Reshaping a minibinder against an MD-2-related lipid-recognition protein

The starting design is a 64-residue minibinder whose two helices, joined by a loop, lie against an MD-2-related lipid-recognition domain-containing protein from the willistoni subgroup of fruit flies. Every structure and outcome here is computed, with nothing measured in a lab.

Target sequence: MLIQQLNVPTNVNAHFEFTNIKCTPLDEEFATFEYCYLKSVNRTYKYMSLKVNLLKSPITKIKVNIALMQRLSGYKPFLYNITVDACKLLANYKSANPVTKYLHGLFKPFSNMNHSCPYSDSIIVEKLPIDYLNTQLSLVLPFPKGDYAFYSNWYAYDINRADVRVYYTIS

Starting binder: QRREQRERRERRRRAQEAFQEELEEFEKESEEEEEEISDEDRQMRDQAFLRRLFQLAIEVQLSQ

This is the structural model for those sequences.
């Protein structure tokens, strides 16, 4: 149960409409996307899925830069612009900072990225429900209305191998 | 006009650097704890830190 229930009016819940996901391979000899999509099954059930095929594995060094972007005259950093050593996070989860654990928790239950490095074969986020994301994102203080995006730049061995951008609107 | 844009960009940059430094400081202190703390105490510490940083980030955004 969540901070919102203690100090936030019951009628002030953000509604997140996810509008697009864009996956960009930057080094196709290293990794490719088998799929990357947002699917609306009906008006109340949407999910997103992606699968990265790892062509040069096992991978023992993974870093990600994560930024929450807000669209004004262009997408600009809003709340976060952090760099996370993913292998360190996954190996030392209890001691990791809570922001990094929160961000990982947005997809952890629907992903095989839930164990310490190394990684082989693939990294998958499968049928991540938009309702789950809405619940997790609503745990924080109310955000202003607007258009937002999560930008993530993924590095293996200090080279940017892929980018994932998730777009949404808060109303 | 150009001076104002540069000043806004610089304030945003400093806020982002401070945010990253807070995260790194938390992890350094957490890793330096050799004594096992209880799961309850860890959860309380983590919740307080997250709440403080979210409030700080929102305050920085509103000041822009």
């Amino acid at each position: 149960m969540l901070i919102q229930q203690l100090n936030v009016p019951t009628n002030v819940n953000a509604h997140f409409e996810f509008t697009n996901i864009k996956c960009t391979p930057l080094d196709e000899e290293f990794a490719t996307f088998e799929y990357c999509y947002l699917k609306s099954v009906n008006r109340t059930y949407k999910y997103m899925s992606l699968k990265v095929n790892l062509l040069k594995s096992p991978i023992t060094k993974i870093k990600v830069n994560i930024a929450l972007m807000q669209r004004l005259s262009g997408y600009k950093p809003f709340l976060y612009n952090i760099t996370v050593d993913a292998c360190k996070l996954l190996a030392n989860y209890k001691s990791a900072n809570p922001v990094t654990k929160y961000l990982h928790g947005l997809f952890k239950p629907f992903s095989n990225m839930n164990h310490s490095c190394p990684y082989s074969d693939s990294i998958i986020v499968e049928k991540l429900p938009i309702d789950y994301l809405n619940t997790q994102l609503s745990l924080v203080l109310p955000f202003p209305k607007g258009d937002y995006a999560f930008y993530s730049n993924w590095y293996a061995y200090d080279i940017n191998r892929a980018d994932v951008r998730v777009y949404y609107t808060i109303s | 006009q150009r001076r104002e844009q540069r000043e806004r960009r610089e304030r945003r940059r400093r806020a982002q650097e401070a945010f990253q430094e807070e995260l790194e400081e938390f992890e350094k202190e957490s890793e330096e704890e050799e004594e096992e703390i209880s799961d309850e105490d860890r959860q309380m510490r983590d919740q307080a830190f997250l709440r403080r940083l979210f409030q700080l980030a929102i305050e920085v955004q509103l000041s822009q």

On the binder's first helix, F19, L23 and F26 cover target Y80, I82 and the stretch from A96 to V99, while binder E27 hydrogen-bonds to target N97. On the second helix, D46, F49 and L50 gather around target P98, and D46 forms a salt bridge with target K101. Farther along, binder F54 meets target Y102 and V140, and binder A57 and Q61 rest on target L79 and F78, respectively. Each new design is made from, and compared with, the best so far, called the incumbent.

Rank D46L+L50E against the starting design: which binds the target more strongly?

Prediction: The starting design does, and it remains the incumbent. The variant cannot be placed on the target with confidence. Leucine at binder position 46 cannot keep the salt bridge to target K101, and glutamate at 50 brings a charge where leucine lay against nonpolar target P98 and V99. Either could be responsible.

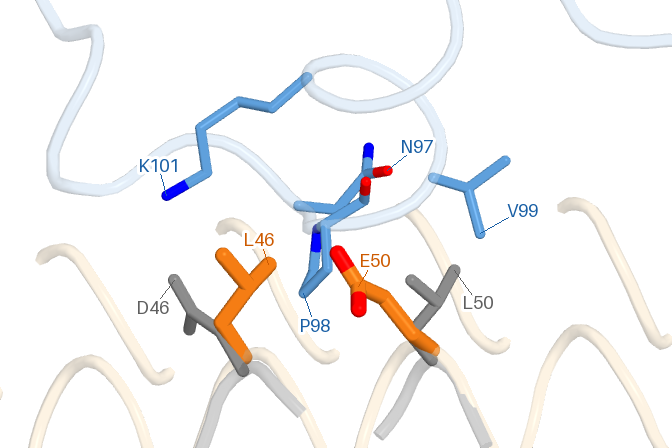
D46L+L50E laid onto the earlier pose, with old side chains gray, new ones orange, and target N97, P98, V99 and K101 blue. Only one of the repeated predictions is pictured each time, with dashes for its possible hydrogen bonds; the text counts only contacts that most of the models share.

Does the binder bind the target better with E24A+L56R?

Prediction: Yes, better, and both swaps are carried forward. Neither position touches the target steadily, before or after. Elsewhere, binder Q20 gains a hydrogen bond to the backbone of target N81, and binder L50 and Q55 reach target Y102 and L141, respectively. The effect seems indirect, and the contacts do not show which swap causes it.

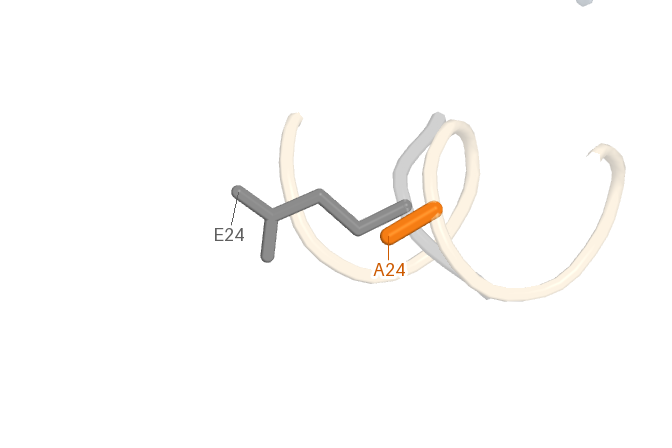
E24A on the binder, with no target residue close enough to draw.

Would L23I+E31Y+R42F+Q43L disrupt binding to the target?

Prediction: Yes, severely, and the incumbent stays. No reliable pose emerges. Tyrosine cannot replace the salt bridge from binder E31 to target K88. The other swaps alter binder L23, which lay against target I82, N97 and V99, binder R42 beside target K94, and binder Q43, which only grazed target Q5. Their effects cannot be separated.

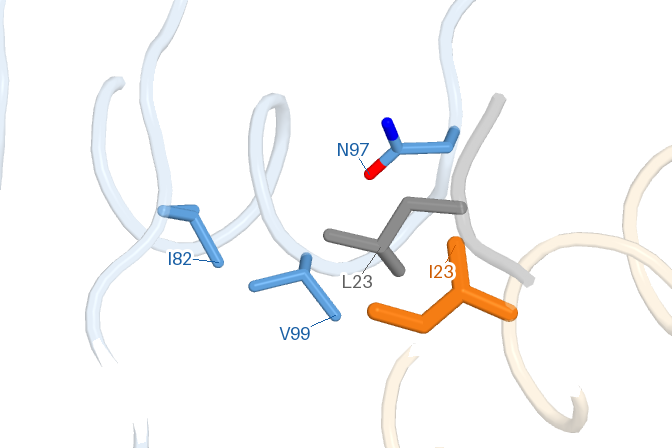
L23I beside target I82, N97 and V99.

Can you tell whether A15L+F19A+F26M+R51T improves or worsens binding?

Prediction: It worsens it greatly, and the swaps are dropped. In the incumbent, binder A15 and F19 both touch target Y80, binder F26 covers target N97 and P98, and binder R51 brushes target L6, V8 and L141. Removing two aromatic rings while enlarging a small contact residue may spoil the first helix's fit, though there is no dependable pose to confirm it.

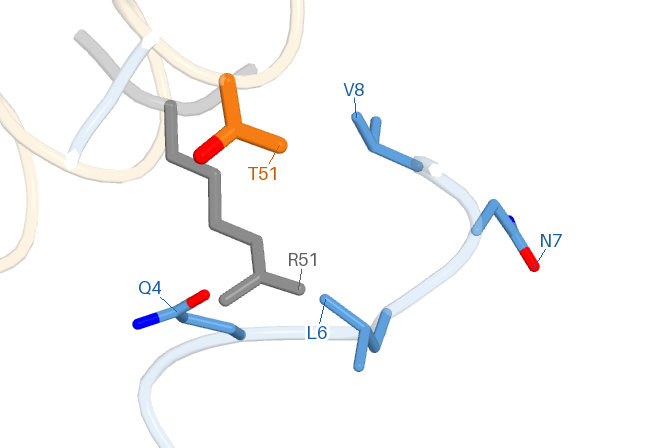
R51T near target Q4, L6, N7 and V8.

Does R12Y+E27M+R51Q+Q61V make this binder stickier to the target?

Prediction: Yes, stickier, and this design becomes the incumbent. Binder Y12 rests on target F78, whereas the arginine had no steady partner. Binder V61 keeps the glutamine's contact with F78 and adds target F143 and P144. Binder M27 stays against target N97 but gives up the glutamate's hydrogen bonds and its salt bridge to target K88, while binder Q51 loses the arginine's faint contacts. More cover for the hydrophobic patch around target F78 plausibly outweighs the polar losses.

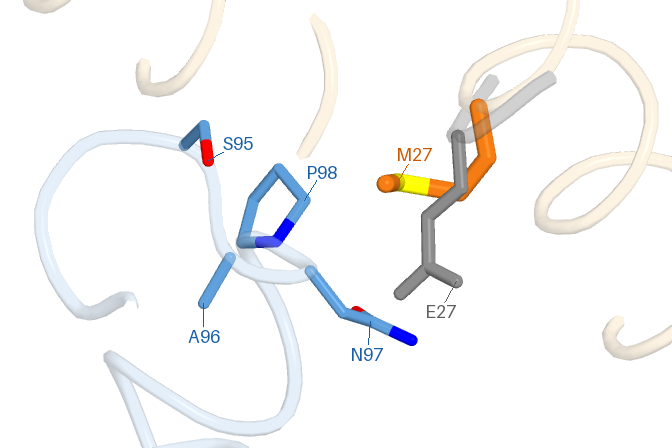
E27M with target S95, A96, N97 and P98, the old binder laid onto the new pose.

Rank Q51M+A57R against the incumbent: which binds more strongly?

Prediction: The incumbent, by a wide margin, so it stays. The variant finds no convincing placement. Binder Q51 had no steady contact, but binder A57 sat against target L79 and Y80. A long, charged arginine probably fits poorly where a methyl group met those side chains, although the methionine may contribute too.

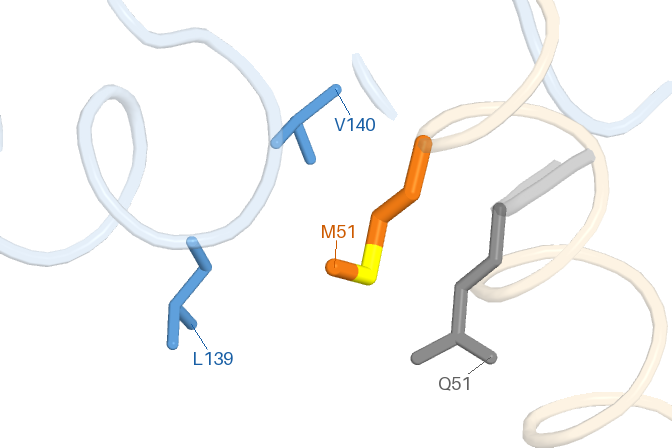
Q51M near target L139 and V140.

Does the binder bind the target better with E34D?

Prediction: No, worse, and E34 is kept. This residue in the binder's loop leans on target S95, which aspartate, one carbon shorter, hardly reaches. Distant contacts also change: binder A57 loses target Y80 and binder V61 loses target F143, while binder Q51 and I58 gain contacts. The cost may come from the shorter reach or from this wider adjustment.

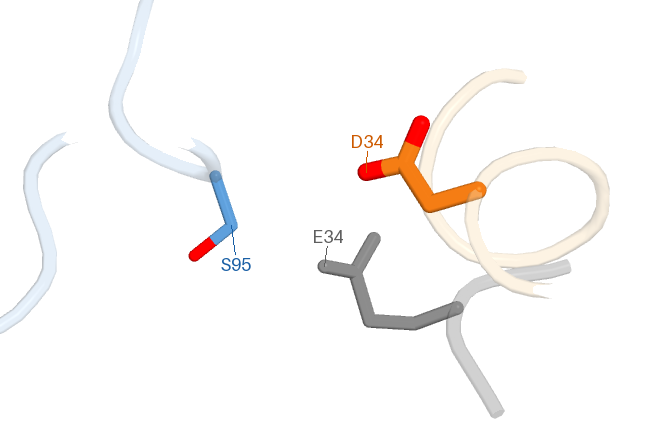
E34D beside target S95.

Would Q16L+L50Q disrupt binding to the target?

Prediction: No, binding looks about the same, and the incumbent stays. Binder L16 trades hydrogen bonds to the backbone of target Y80 and N81 for contact with target F78. Binder Q50 keeps target P98 but lets go of V99. The pose shifts, bringing binder F19 onto target L79 and breaking the salt bridge from binder D46 to target K101. Gains and losses appear to cancel.

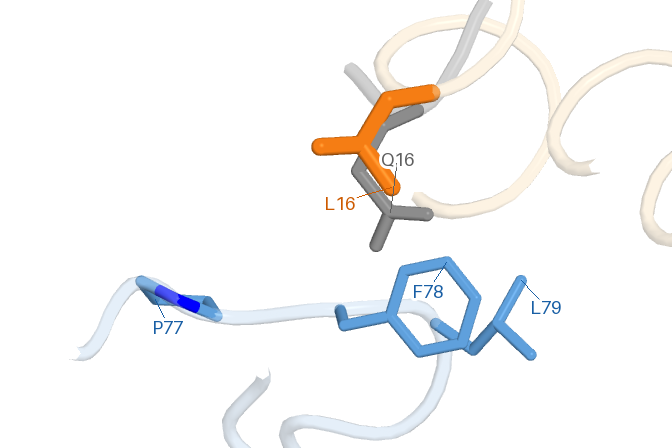
Q16L with target P77, F78 and L79, the old binder laid onto the new pose.

Can you tell whether F19M+D46E improves or worsens binding?

Prediction: It improves it, and both swaps are kept. Binder M19 holds target Y80 but loses the phenylalanine's contact with target V99. Binder E46, like the aspartate, touches target P98 and pairs with K101. The pose shifts so that binder R8 meets target L72 and binder Y12 spreads onto target P77 and L79, while some other contacts lapse. A flexible methionine and a longer acid may together let the helices settle more favorably.

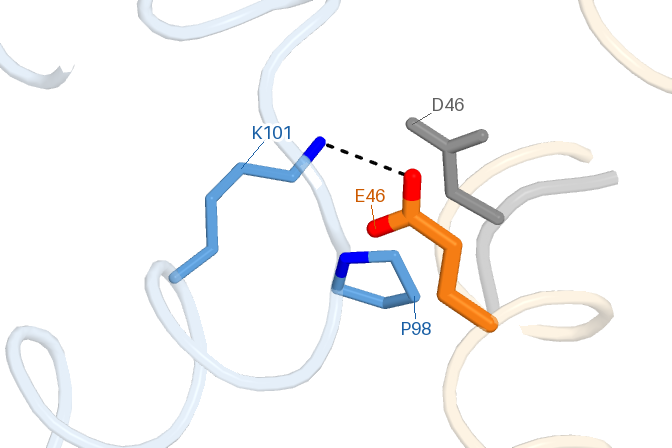
D46E beside target P98 and K101.

Does A15Y+E46M+L50G+Q51A make this binder stickier?

Prediction: No, far less sticky, and the incumbent stands. No trustworthy pose is found. Glycine removes the binder side chain that lay among target P98, V99, Y102 and V140, and it also tends to weaken helices. The swaps also remove binder E46's charge opposite target K101 and binder Q51's hydrogen bond to the backbone of target L139, and add bulk near target L79. Any of these could hurt.

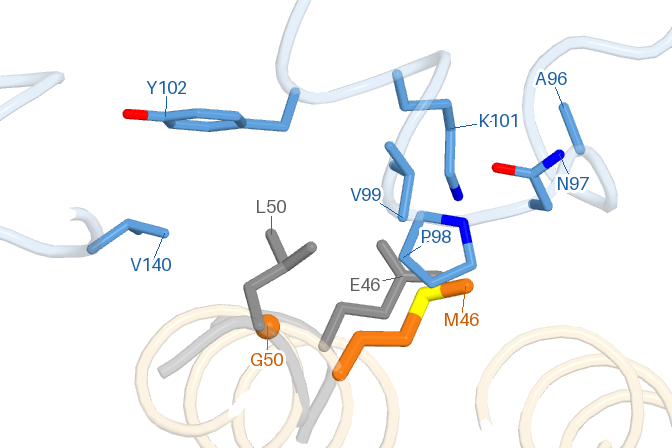
E46M+L50G laid onto the earlier pose, with target A96, N97, P98, V99, K101, Y102 and V140.

Rank Y12I+F49L+F54R+I58P against the incumbent: which binds more strongly?

Prediction: The incumbent, by far, and it is retained. Binder Y12 covered target P77 through Y80, binder F49 touched target P98, and binder F54 and I58 shared the nonpolar surface around target F78, L79 and P142. The variant, which has no reliable pose, loses three aromatic rings, brings a charge to that surface and puts a proline in the second helix. Both packing and helix shape probably suffer.

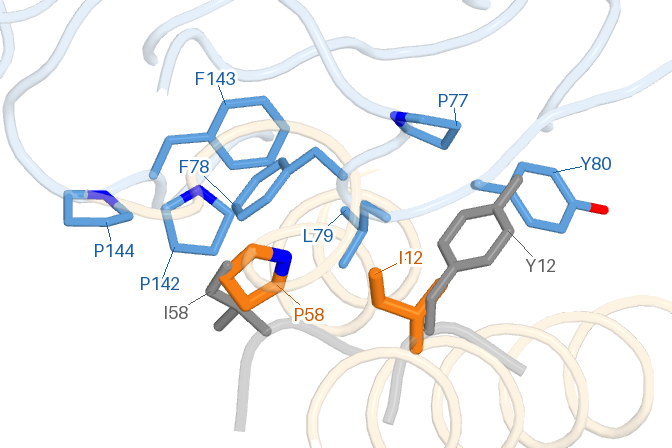
Y12I+I58P laid onto the earlier pose, with target P77 through Y80 and P142 through P144.

Does the binder bind better with R8N+L23F+D39S+R42E?

Prediction: No, much worse, so none of these is kept. Binder N8 loses the arginine's contact with target L72 and its hydrogen bonds to target Q70 and the P77 backbone. Binder S39 loses the salt bridge to target K94, and binder E42 only skims target K94 and K101. Binder F23 keeps target N97 but loses P98 and V99, suggesting that a larger ring fits less closely here. The damage may be spread over several sites.

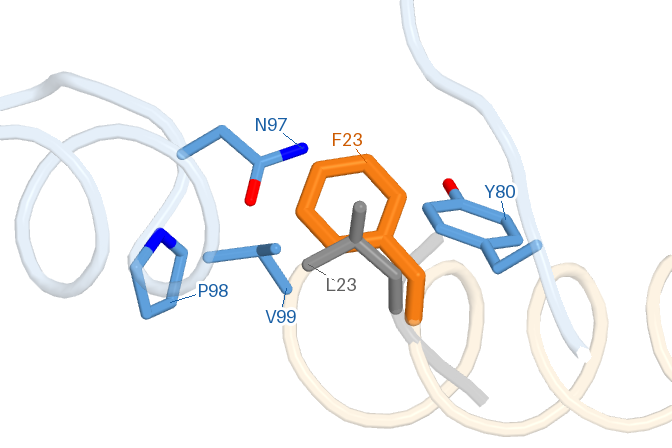
L23F near target Y80, N97, P98 and V99.

Would R8M+A15V+F26L+L53M disrupt binding?

Prediction: Yes, badly, and the incumbent is unchanged. Methionine cannot make binder R8's hydrogen bonds to target Q70 and P77, and leucine replaces the binder ring that rested on target P98. Binder A15 and L53 only brushed target L79 and V99, respectively. With the variant's placement uncertain, the contacts do not single out a cause.

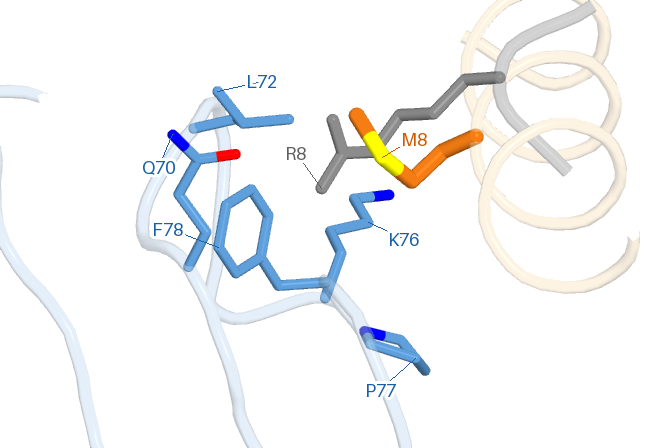
R8M laid onto the earlier pose, with target Q70, L72, K76, P77 and F78.

Can you tell whether L23I alone improves or worsens binding?

Prediction: It improves it, giving a new incumbent. The binder's leucine touched target N97, P98 and V99, whereas isoleucine spans target Y80 and V99. Binder M27 also gains target P98, and binder I58 gains target L79. Branching closer to the backbone seems to suit the space between target Y80 and V99. This swap appeared earlier in a group that fared far worse, on a different incumbent, so a group's outcome need not hold for each member.

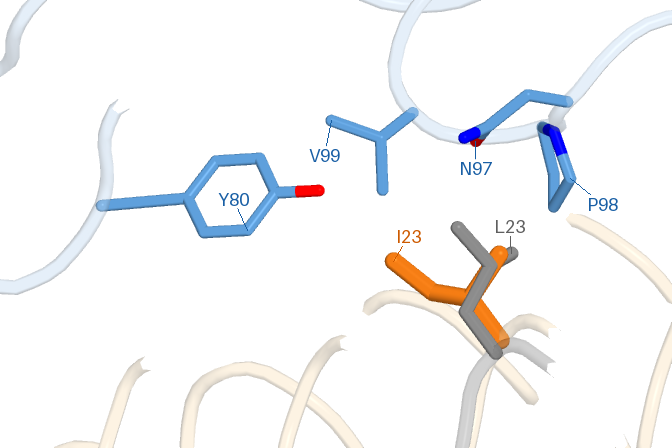
L23I among target Y80, N97, P98 and V99.

Does R13Y+Q16N+A18V+Q20D make this binder stickier?

Prediction: Yes, stickier, and all four swaps are carried forward. Binder N16 keeps the glutamine's hydrogen bond to the backbone of target N81, adds one to that of L79, and lies against Y80. Binder D20 touches and hydrogen-bonds to target Y80, whereas Q20 had no steady partner. Binder positions 13 and 18 make no lasting contact before or after. The shorter polar side chains are the likeliest source of the gain, though neither is tested alone.

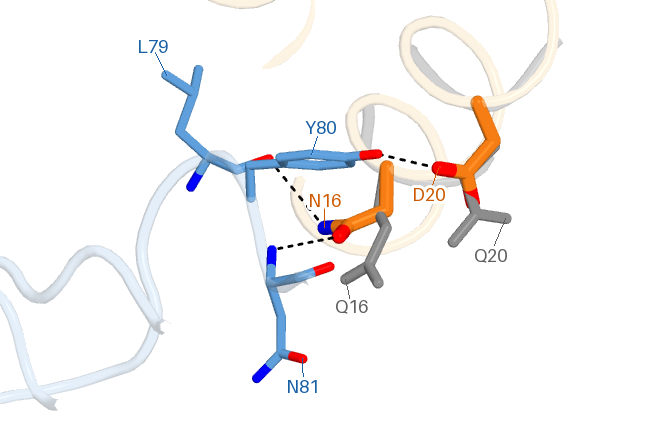
Q16N+Q20D beside target L79, Y80 and N81.

Rank E34I against the incumbent: which binds more strongly?

Prediction: Neither; they look equivalent, and E34 stays. In this pose, neither glutamate nor isoleucine at this spot in the binder's loop holds on to the target. That may explain the contrast with E34D, which was tried while the glutamate still touched target S95.

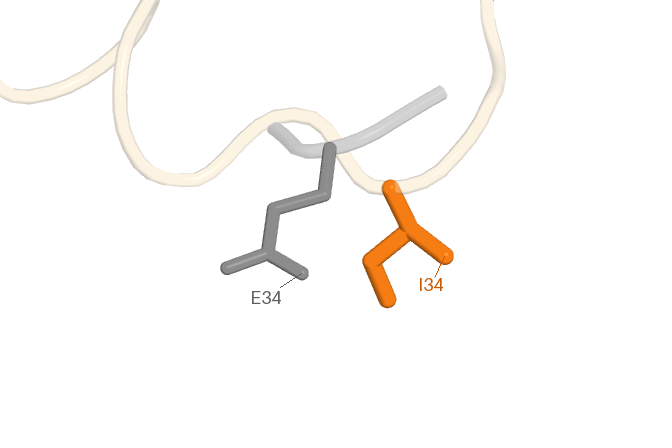
E34I on the binder, with no target residue near enough to show.

Does the binder bind better with E46R+F54L?

Prediction: No, far worse, and the incumbent holds. The variant has no dependable pose. Arginine puts a positive charge where binder E46 paired with target K101, inviting repulsion. Leucine is still hydrophobic but may be too small to replace binder F54 across target L79, V140, L141 and P142. The two explanations remain entangled.

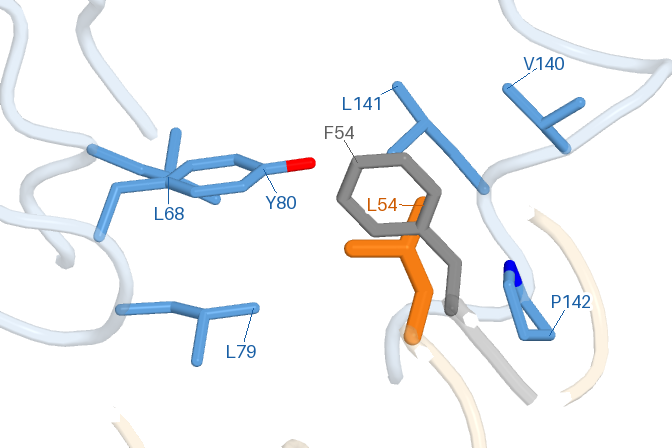
F54L among target L68, L79, Y80, V140, L141 and P142.

Would Y12F+A15V+E46Q+Q51F disrupt binding?

Prediction: Yes, severely, and the swaps are discarded. No convincing pose is found. Binder position 12 loses its hydroxyl beside target P77 through Y80, position 15 grows near target L79, and position 46 loses its charge opposite target K101. Phenylalanine also cannot make binder Q51's hydrogen bond to the backbone of target L139. Several modest chemical changes may add up to a large loss.

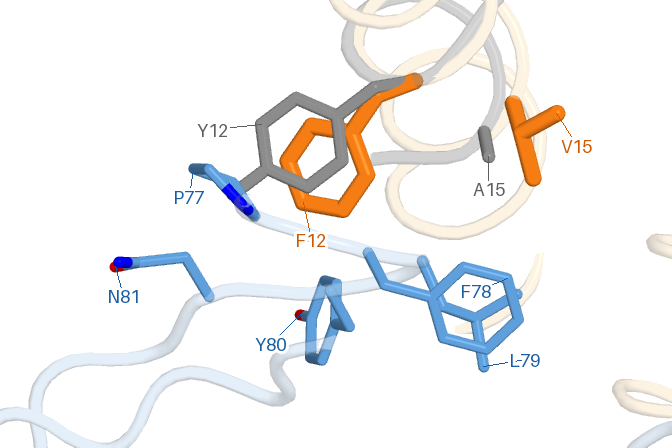
Y12F+A15V laid onto the earlier pose, with target P77, F78, L79, Y80 and N81.

The best design overall carries R12Y+R13Y+Q16N+A18V+F19M+Q20D+L23I+E24A+E27M+D46E+R51Q+L56R+Q61V. It is predicted to bind far better than the starting design, and its interface is modelled with confidence.

Final binder: QRREQRERRERYYRANEVMDEEIAEFMKESEEEEEEISDEDRQMREQAFLQRLFQRAIEVVLSQ

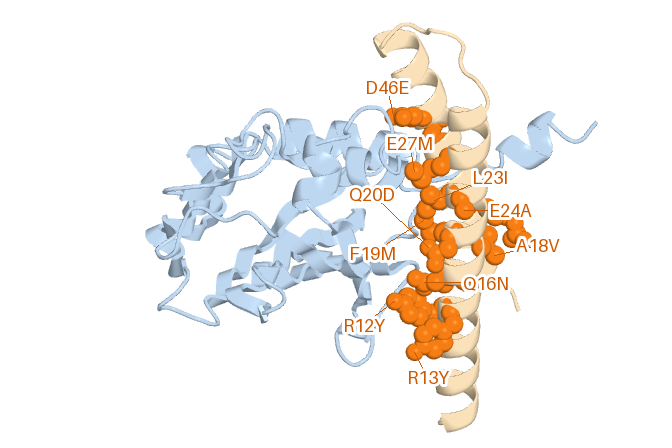
The whole final complex, with the target pale blue, the binder pale orange and the side chains that differ from the start as orange spheres.

The predictions favor a binder that covers two neighboring nonpolar surfaces. The first, target P77 through Y80 together with V140 through F143, takes aromatic rings at binder positions 12 and 54, methionine at 19, a small alanine at 57, and branched hydrophobic side chains at 58 and 61. The second, around target P98 and V99, takes binder F26, M27, F49 and L50. Isoleucine at binder position 23 links the two, and it is the only swap predicted to help when made alone.

Around this core, the predictions favor polar groups with specific partners: binder N16 for the backbone of target L79 and N81, binder D20 for target Y80, binder Q51 for the backbone of target L139, and acids at binder positions 39 and 46 for target K94 and K101. Every design without an acid at 46 fares worse, although each carries other swaps, and one shifted pose loses that salt bridge at no net cost.

The predictions argue against charges at binder positions 50, 54 and 57, glycine or proline in the second helix, anything larger than alanine at 15, and removal of binder R8 or the rings at 26 and 54. These cautions all come from combined swaps, so they mark likely risks rather than separate effects.